Biochemist: The target is a bacterial Hpt protein: MSDPIKVVIDEDLEDIVPGYLENRRKDIQDLEKSLLDDDFETASILGHRMKGSGAGYGFDQITEIGRDIEIAAKNSNKEGIAVGVTQLKDYLERVEIRYE

The starting design is a 72-residue minibinder: DEDDEGLSPDERILKRMRKEFDELMRIAARLVKHAVKDPEERKRLQEEIVNAYDEFDYLDYLLEEEIKKAKQ

Here is the predicted structure of the unmutated complex.
Amino acid sequence: MSDPIKVVIDEDLEDIVPGYLENRRKDIQDLEKSLLDDDFETASILGHRMKGSGAGYGFDQITEIGRDIEIAAKNSNKEGIAVGVTQLKDYLERVEIRYE
Amino acid sequence: DEDDEGLSPDERILKRMRKEFDELMRIAARLVKHAVKDPEERKRLQEEIVNAYDEFDYLDYLLEEEIKKAKQ
Repeated sequence: MSDPIKVVIDEDLEDIVPGYLENRRKDIQDLEKSLLDDDFETASILGHRMKGSGAGYGFDQITEIGRDIEIAAKNSNKEGIAVGVTQLKDYLERVEIRYE
Repeated sequence: DEDDEGLSPDERILKRMRKEFDELMRIAARLVKHAVKDPEERKRLQEEIVNAYDEFDYLDYLLEEEIKKAKQ
């Protein structure tokens, strides 16, 4: 069993975090499609959104994964995008949230 | 928390805009939680806050691209 990844999020955001995380799961699907279609512009936009929203909510690893995906997409680096997708899947499976 | 050193004036403004947006969304989430009593309306407004982040991040992307073009 994988160790949980613990994160502390502002309690004001508690009720919107589930919807936020569900949208990140949809982003995984969109990123996988962008890889099949060689659609690096879409991947770049999705990476940028994860970078920005990760910082806004306080999910630092989502920010870092988003940054890496955006950089990879701007360099047409499919392997870099795929690595980021794998990291995002793993993070979403392992994250445990405490609200303060 | 990112260092402003090396940022152009427009890049500093963009960074400030991001910071203010994040604060505004936190306030909106608090307001929805405490002022909206109908559970169905509360859920709908919570979804609108999540959607607002996506729309803002797209605007942020477009502005960053325009600022980069202006520096060339």

Where do they meet?

Structural biologist: Two binder helices cover a mostly helical site. The first faces the target's acidic D10 and D12, along with L13. The second runs from target I16 across R49 and G52 to H48 and K74. Every structure and every effect on binding described here comes from computation rather than experiment.

Biochemist: The first trial is D to F at position 57. That aspartate lies against target R49 and G52 and hydrogen-bonds to the backbone of target S53.

Structural biologist: Predicted binding is greatly improved, and the mutation is kept. The phenylalanine rests on all three residues. Glycine and serine leave the helix surface exposed, which probably suits a flat ring better than a partly buried charge.

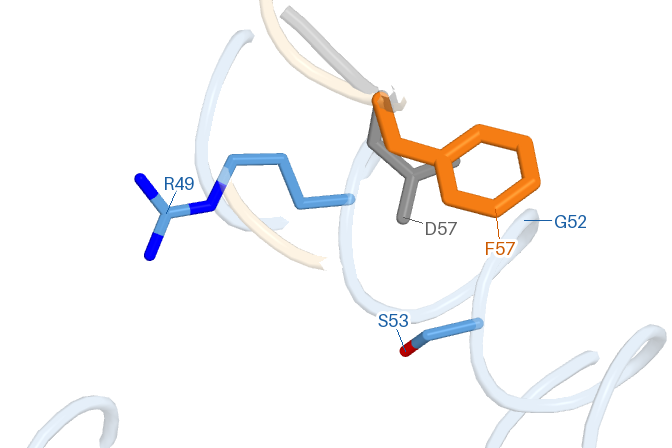
D to F at position 57 beside target R49, G52 and S53, with the old side chain gray, the new one orange and target residues blue. Each close-up shows one of several predicted models, with close polar atoms joined by dashes; only those that persist from model to model count as bonds in the text.

Biochemist: Next come A to R at position 29 and E to H at position 64. The alanine grazes target D12, and the glutamate sits near the similarly charged target E70.

Structural biologist: Against the best design so far, predicted binding is sharply reduced. The arginine reaches target L13 and I16, the histidine only brushes H48, and binder R26 loses its hold on D10 and L13. Crowding is plausible, but neither mutation can be singled out.

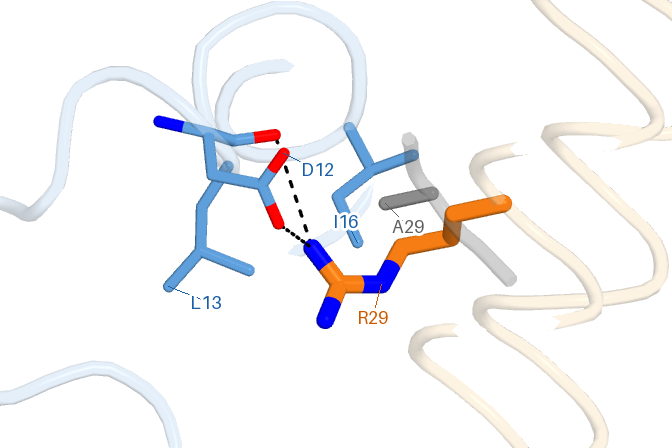
A to R at position 29, with target D12, L13 and I16.

Biochemist: What about A to H at position 29, alone?

Structural biologist: Predicted binding is reduced, although the histidine hydrogen-bonds to the backbone of target D12. Both larger residues appear in weaker designs, so space here may be tight.

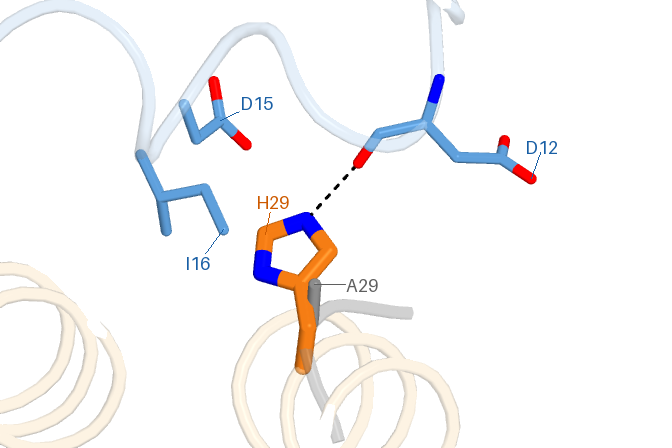
A to H at position 29, with target D12, D15 and I16.

Biochemist: Now D to S at position 54 and Y to F at position 61. The aspartate bonds to target N23, R24 and R49. The tyrosine lies on target S44, I45 and H48 and hydrogen-bonds to E41.

Structural biologist: The pair leaves predicted binding much reduced. Serine forms neither salt bridge with the arginines, and phenylalanine keeps the packing but lacks the hydroxyl for E41. Either loss could be responsible.

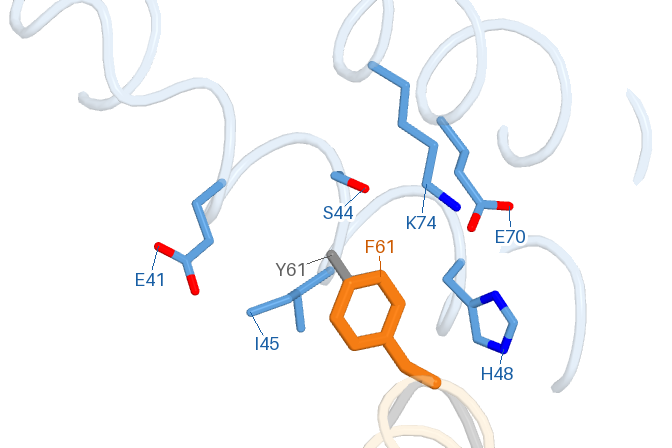
Y to F at position 61, with target E41, S44, I45 and H48.

Biochemist: Suppose those same side-chain contacts of D54 are tested by D to Y at position 54, together with E to T at position 64, near target E70.

Structural biologist: Again, predicted binding is greatly reduced. The tyrosine hydrogen-bonds to target D27 and touches R49, while the threonine hardly reaches H48. Both replacements of binder D54 forfeit its salt bridges, suggesting that its charge matters, though neither comes alone.

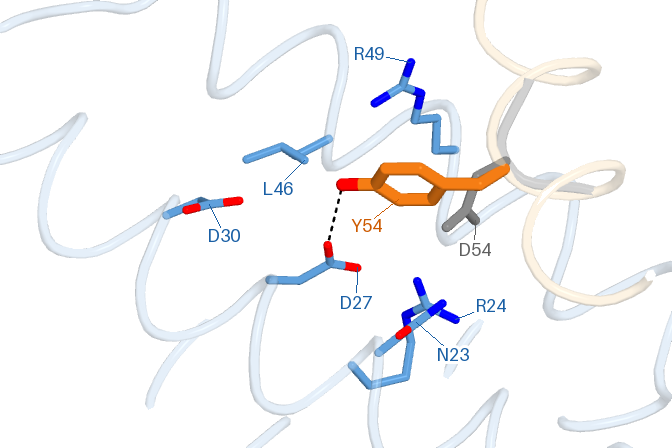
D to Y at position 54, with target N23, R24, D27 and R49.

Biochemist: How about F to W at position 57, where the ring covers target R49, G52 and S53?

Structural biologist: Predicted binding is essentially unchanged, so phenylalanine stays. Tryptophan covers the same residues, and either ring seems to serve.

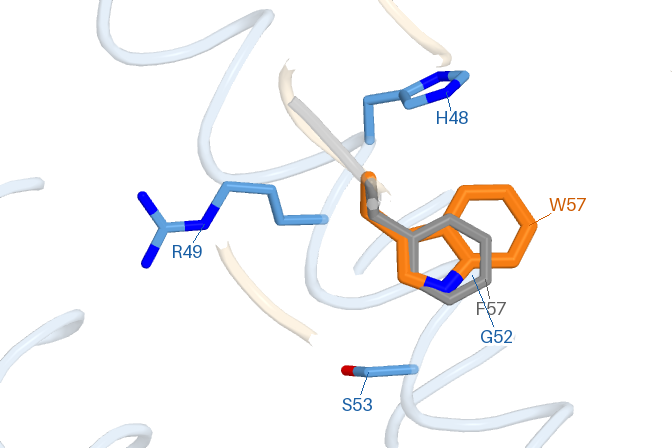
F to W at position 57, with target R49, G52 and S53.

Biochemist: Then R to E at position 26. The arginine forms a salt bridge with target D10, touches L13 and hydrogen-bonds to the G56 backbone.

Structural biologist: This brings a large reduction in predicted binding. Those contacts vanish, and the glutamate sits near target D10 and D12, where repulsion probably adds to the cost.

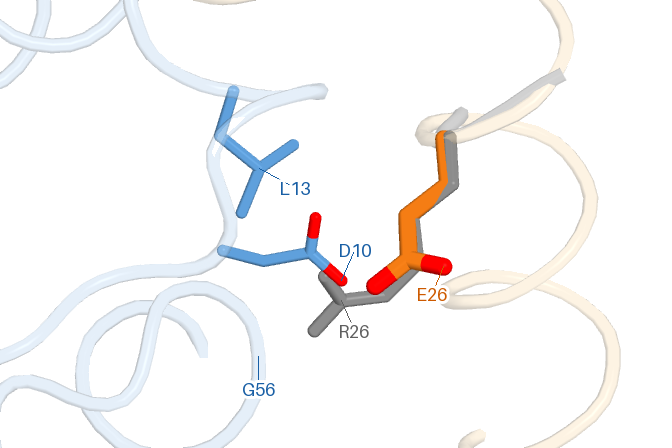
R to E at position 26, with target D10, L13 and G56.

Biochemist: And Y to K at position 61, replacing the ring that lies on target S44, I45 and H48 and bonds to E41?

Structural biologist: Predicted binding is strongly reduced. Lysine keeps those three neighbors and hydrogen-bonds to S44, but loses E41 and brings positive charge near target K74. Binder E65 also loses its salt bridge with K74. An uncharged ring likely fits here better.

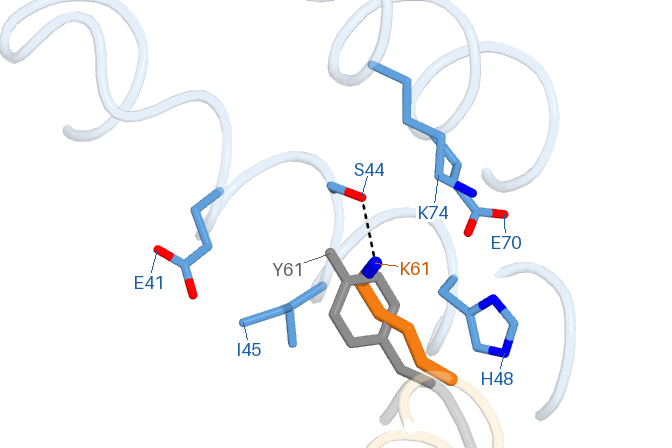
Y to K at position 61, with target E41, S44, I45, H48 and K74.

Biochemist: Take R to K at position 30, which pairs with target D12.

Structural biologist: There is no real change in predicted binding, and arginine stays. Lysine makes the same salt bridge, so either positive side chain appears adequate.

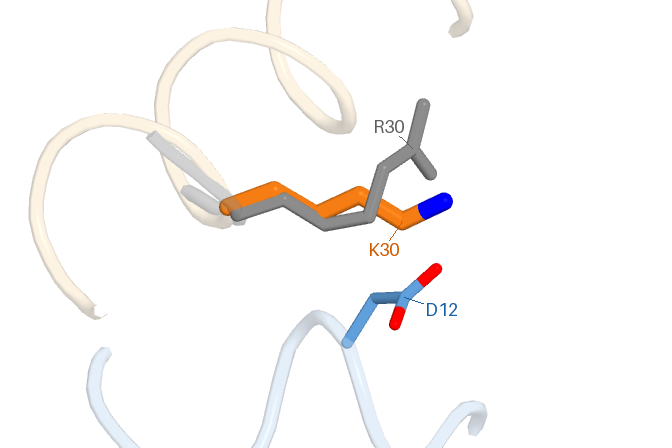
R to K at position 30, with target D12.

Biochemist: What of R to P at position 30, the partner of target D12, with D to P at position 60, which hydrogen-bonds to target H48?

Structural biologist: Together they reduce predicted binding. The salt bridge and hydrogen bond both disappear, though binder M25 gains contacts. Proline also lacks the backbone hydrogen that helices rely on, so strain may contribute.

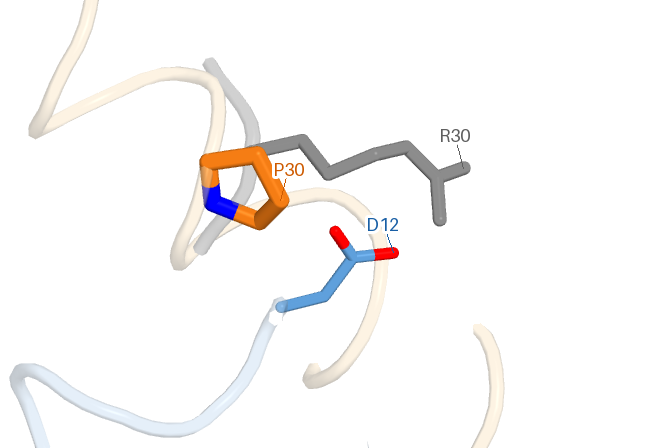
R to P at position 30, with target D12.

Biochemist: Back at the ring over target R49, G52 and S53, consider F to R at position 57.

Structural biologist: Predicted binding is heavily reduced. Arginine hydrogen-bonds to the target G52 backbone but no longer covers S53. With both charged residues faring far worse than either ring, this patch seems to want an aromatic surface.

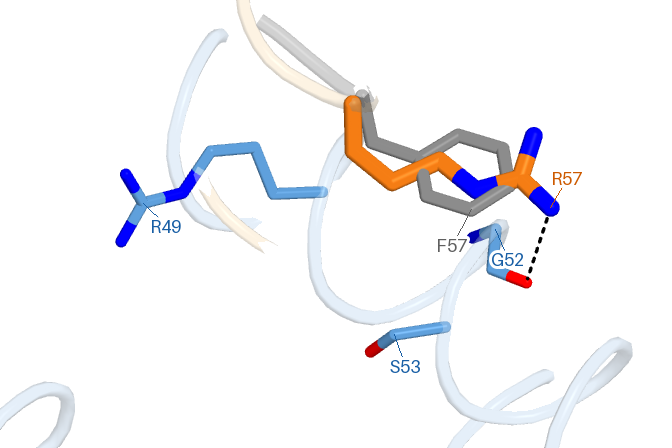
F to R at position 57, with target R49, G52 and S53.

Biochemist: Next are K to R at position 33 and E to Q at position 47. The lysine scarcely reaches target E11 and D15, and the glutamate has no lasting contact.

Structural biologist: Predicted binding is improved, making this the best design so far. The arginine forms a salt bridge with target D15 and hydrogen-bonds to the E11 backbone. The glutamine bonds to target N23, as does binder N51. Both mutations plausibly help, but their shares are unknown.

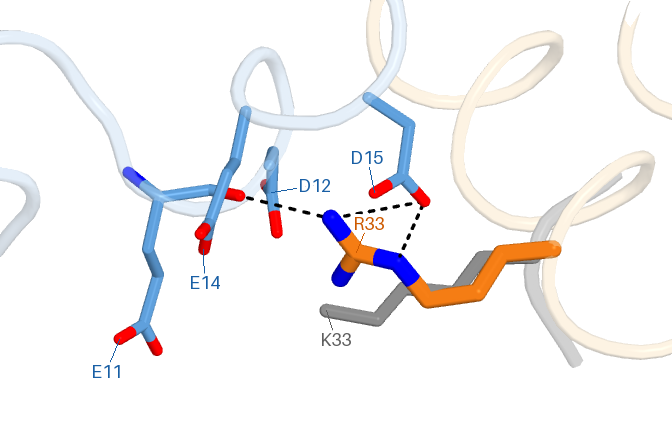
K to R at position 33, with target E11 and D15.

Biochemist: On that design, what about F to W at position 57, over target R49, G52 and S53, plus Y to T at position 58, which leans on target I45?

Structural biologist: This pair improves predicted binding and is carried forward. Tryptophan keeps the ring's contacts, while threonine retains I45 and hydrogen-bonds to R49. Binder M25 also settles onto target L13, I16 and Y57. Tryptophan alone was neutral earlier, hinting at position 58 or the combination, perhaps because a smaller neighbor accommodates the larger ring.

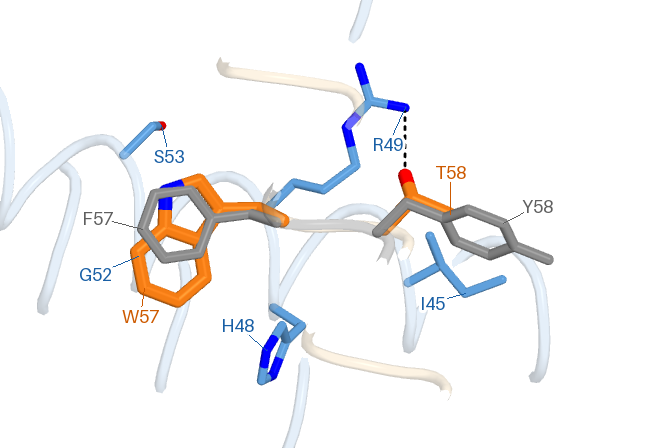
F to W at position 57 and Y to T at position 58, with target I45, R49, G52 and S53.

Biochemist: Now V to S at position 50 and Y to S at position 53. The valine contacts target I16, G19 and Y20, and the tyrosine contacts target S53 and Y57.

Structural biologist: Predicted binding is reduced. The serine at 50 keeps only G19, the other barely reaches the target, and binder M25 loses its contacts. Small polar side chains probably leave this hydrophobic patch underfilled.

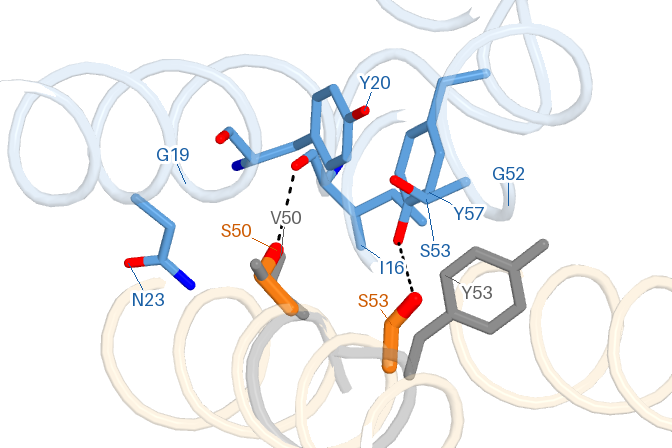
V to S at position 50 and Y to S at position 53, with target I16, G19, Y20, S53 and Y57.

Biochemist: How does E to F at position 55 fare? That glutamate has a salt bridge with target R49.

Structural biologist: It reduces predicted binding. The ring finds no stable partner, and the binder's M25 contacts disappear here too. Giving up a charge pair for nothing is the likely cost.

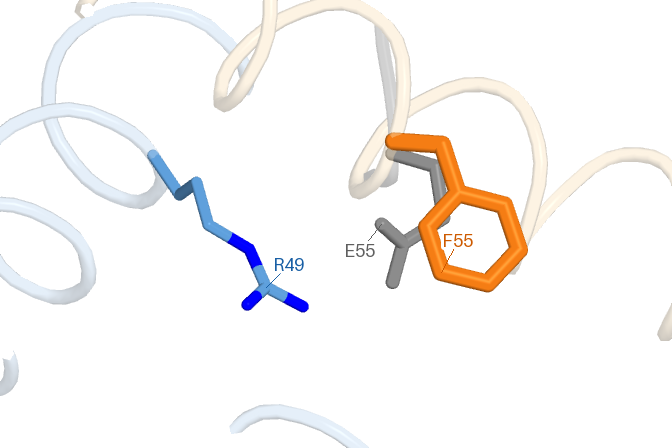
E to F at position 55, with target R49.

Biochemist: Consider T to I at position 58 and K to R at position 68. The threonine touches target I45 and bonds to R49, and the lysine lies near target K74.

Structural biologist: Predicted binding is about unchanged, so neither is kept. Isoleucine only skims I45 and R49, and arginine remains near the like-charged K74. Binder D54 and E55 lose their salt bridges with R49, while Y61 gains a bond to target S44. The contacts don't explain why this costs so little.

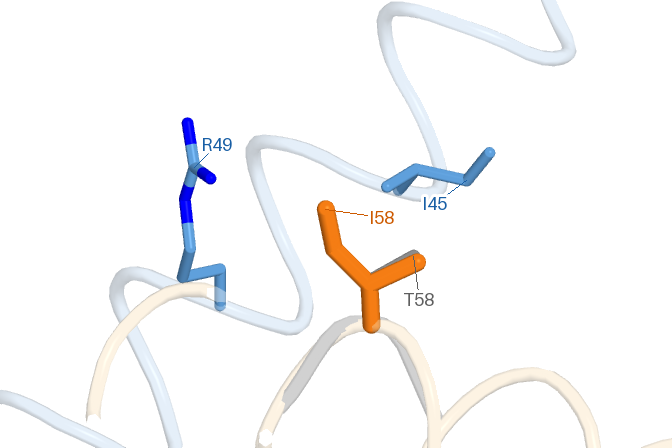
T to I at position 58, with target I45 and R49.

Biochemist: And V to L at position 50 with Y to F at position 61? The valine sits on target I16, G19 and Y20, while the tyrosine bonds to target E41 and rests on S44, I45, H48 and K74.

Structural biologist: The result is reduced predicted binding. Leucine keeps the valine's partners, but phenylalanine loses E41, and binder M25 again disengages. Every replacement of binder Y61 loses that hydrogen bond and appears in a weaker design, which suggests the hydroxyl matters without isolating it.

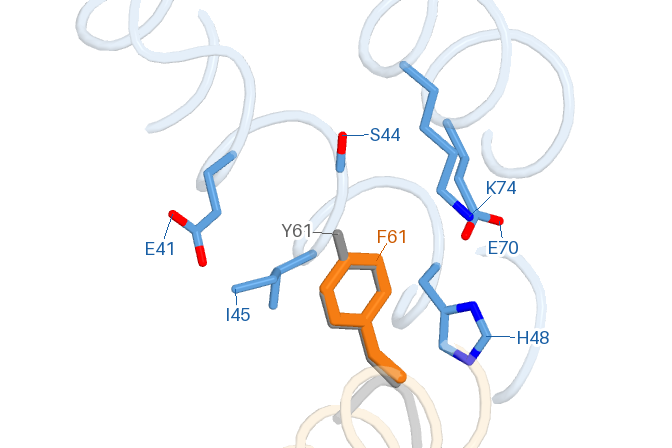
Y to F at position 61, with target E41, S44, I45, H48 and K74.

Biochemist: Which design is best overall?

Structural biologist: The one with K to R at position 33, E to Q at position 47, D to W at position 57 and Y to T at position 58. Its predicted binding is greatly improved over the start, and its modelled interface is confident. Its sequence is: DEDDEGLSPDERILKRMRKEFDELMRIAARLVRHAVKDPEERKRLQQEIVNAYDEFWTLDYLLEEEIKKAKQ

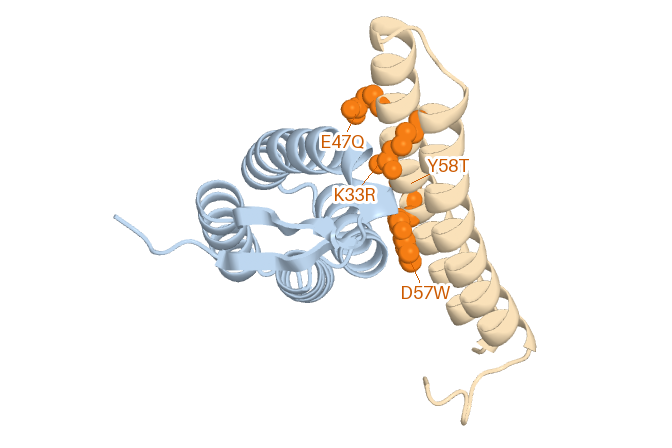
The final complex, with the target pale blue, the binder pale orange and side chains that differ from the start as orange spheres.

Biochemist: So what does this target want from a binder?

Structural biologist: The predictions most clearly favor an aromatic ring at binder position 57, over target R49, G52 and S53, arginine at 26 facing D10, and tyrosine at 61 reaching E41. They also favor positive side chains at 30 and 33 for target D12 and D15, and acids at 54 and 55 near the target's arginines, although the R49 bridges are not always needed. From paired mutations comes softer support for hydrophobic bulk at 50 and 53, glutamine at 47 and threonine at 58. They argue against a charge at 57, an acid at 26, lysine at 61, large residues at 29 and prolines within the contacting helices.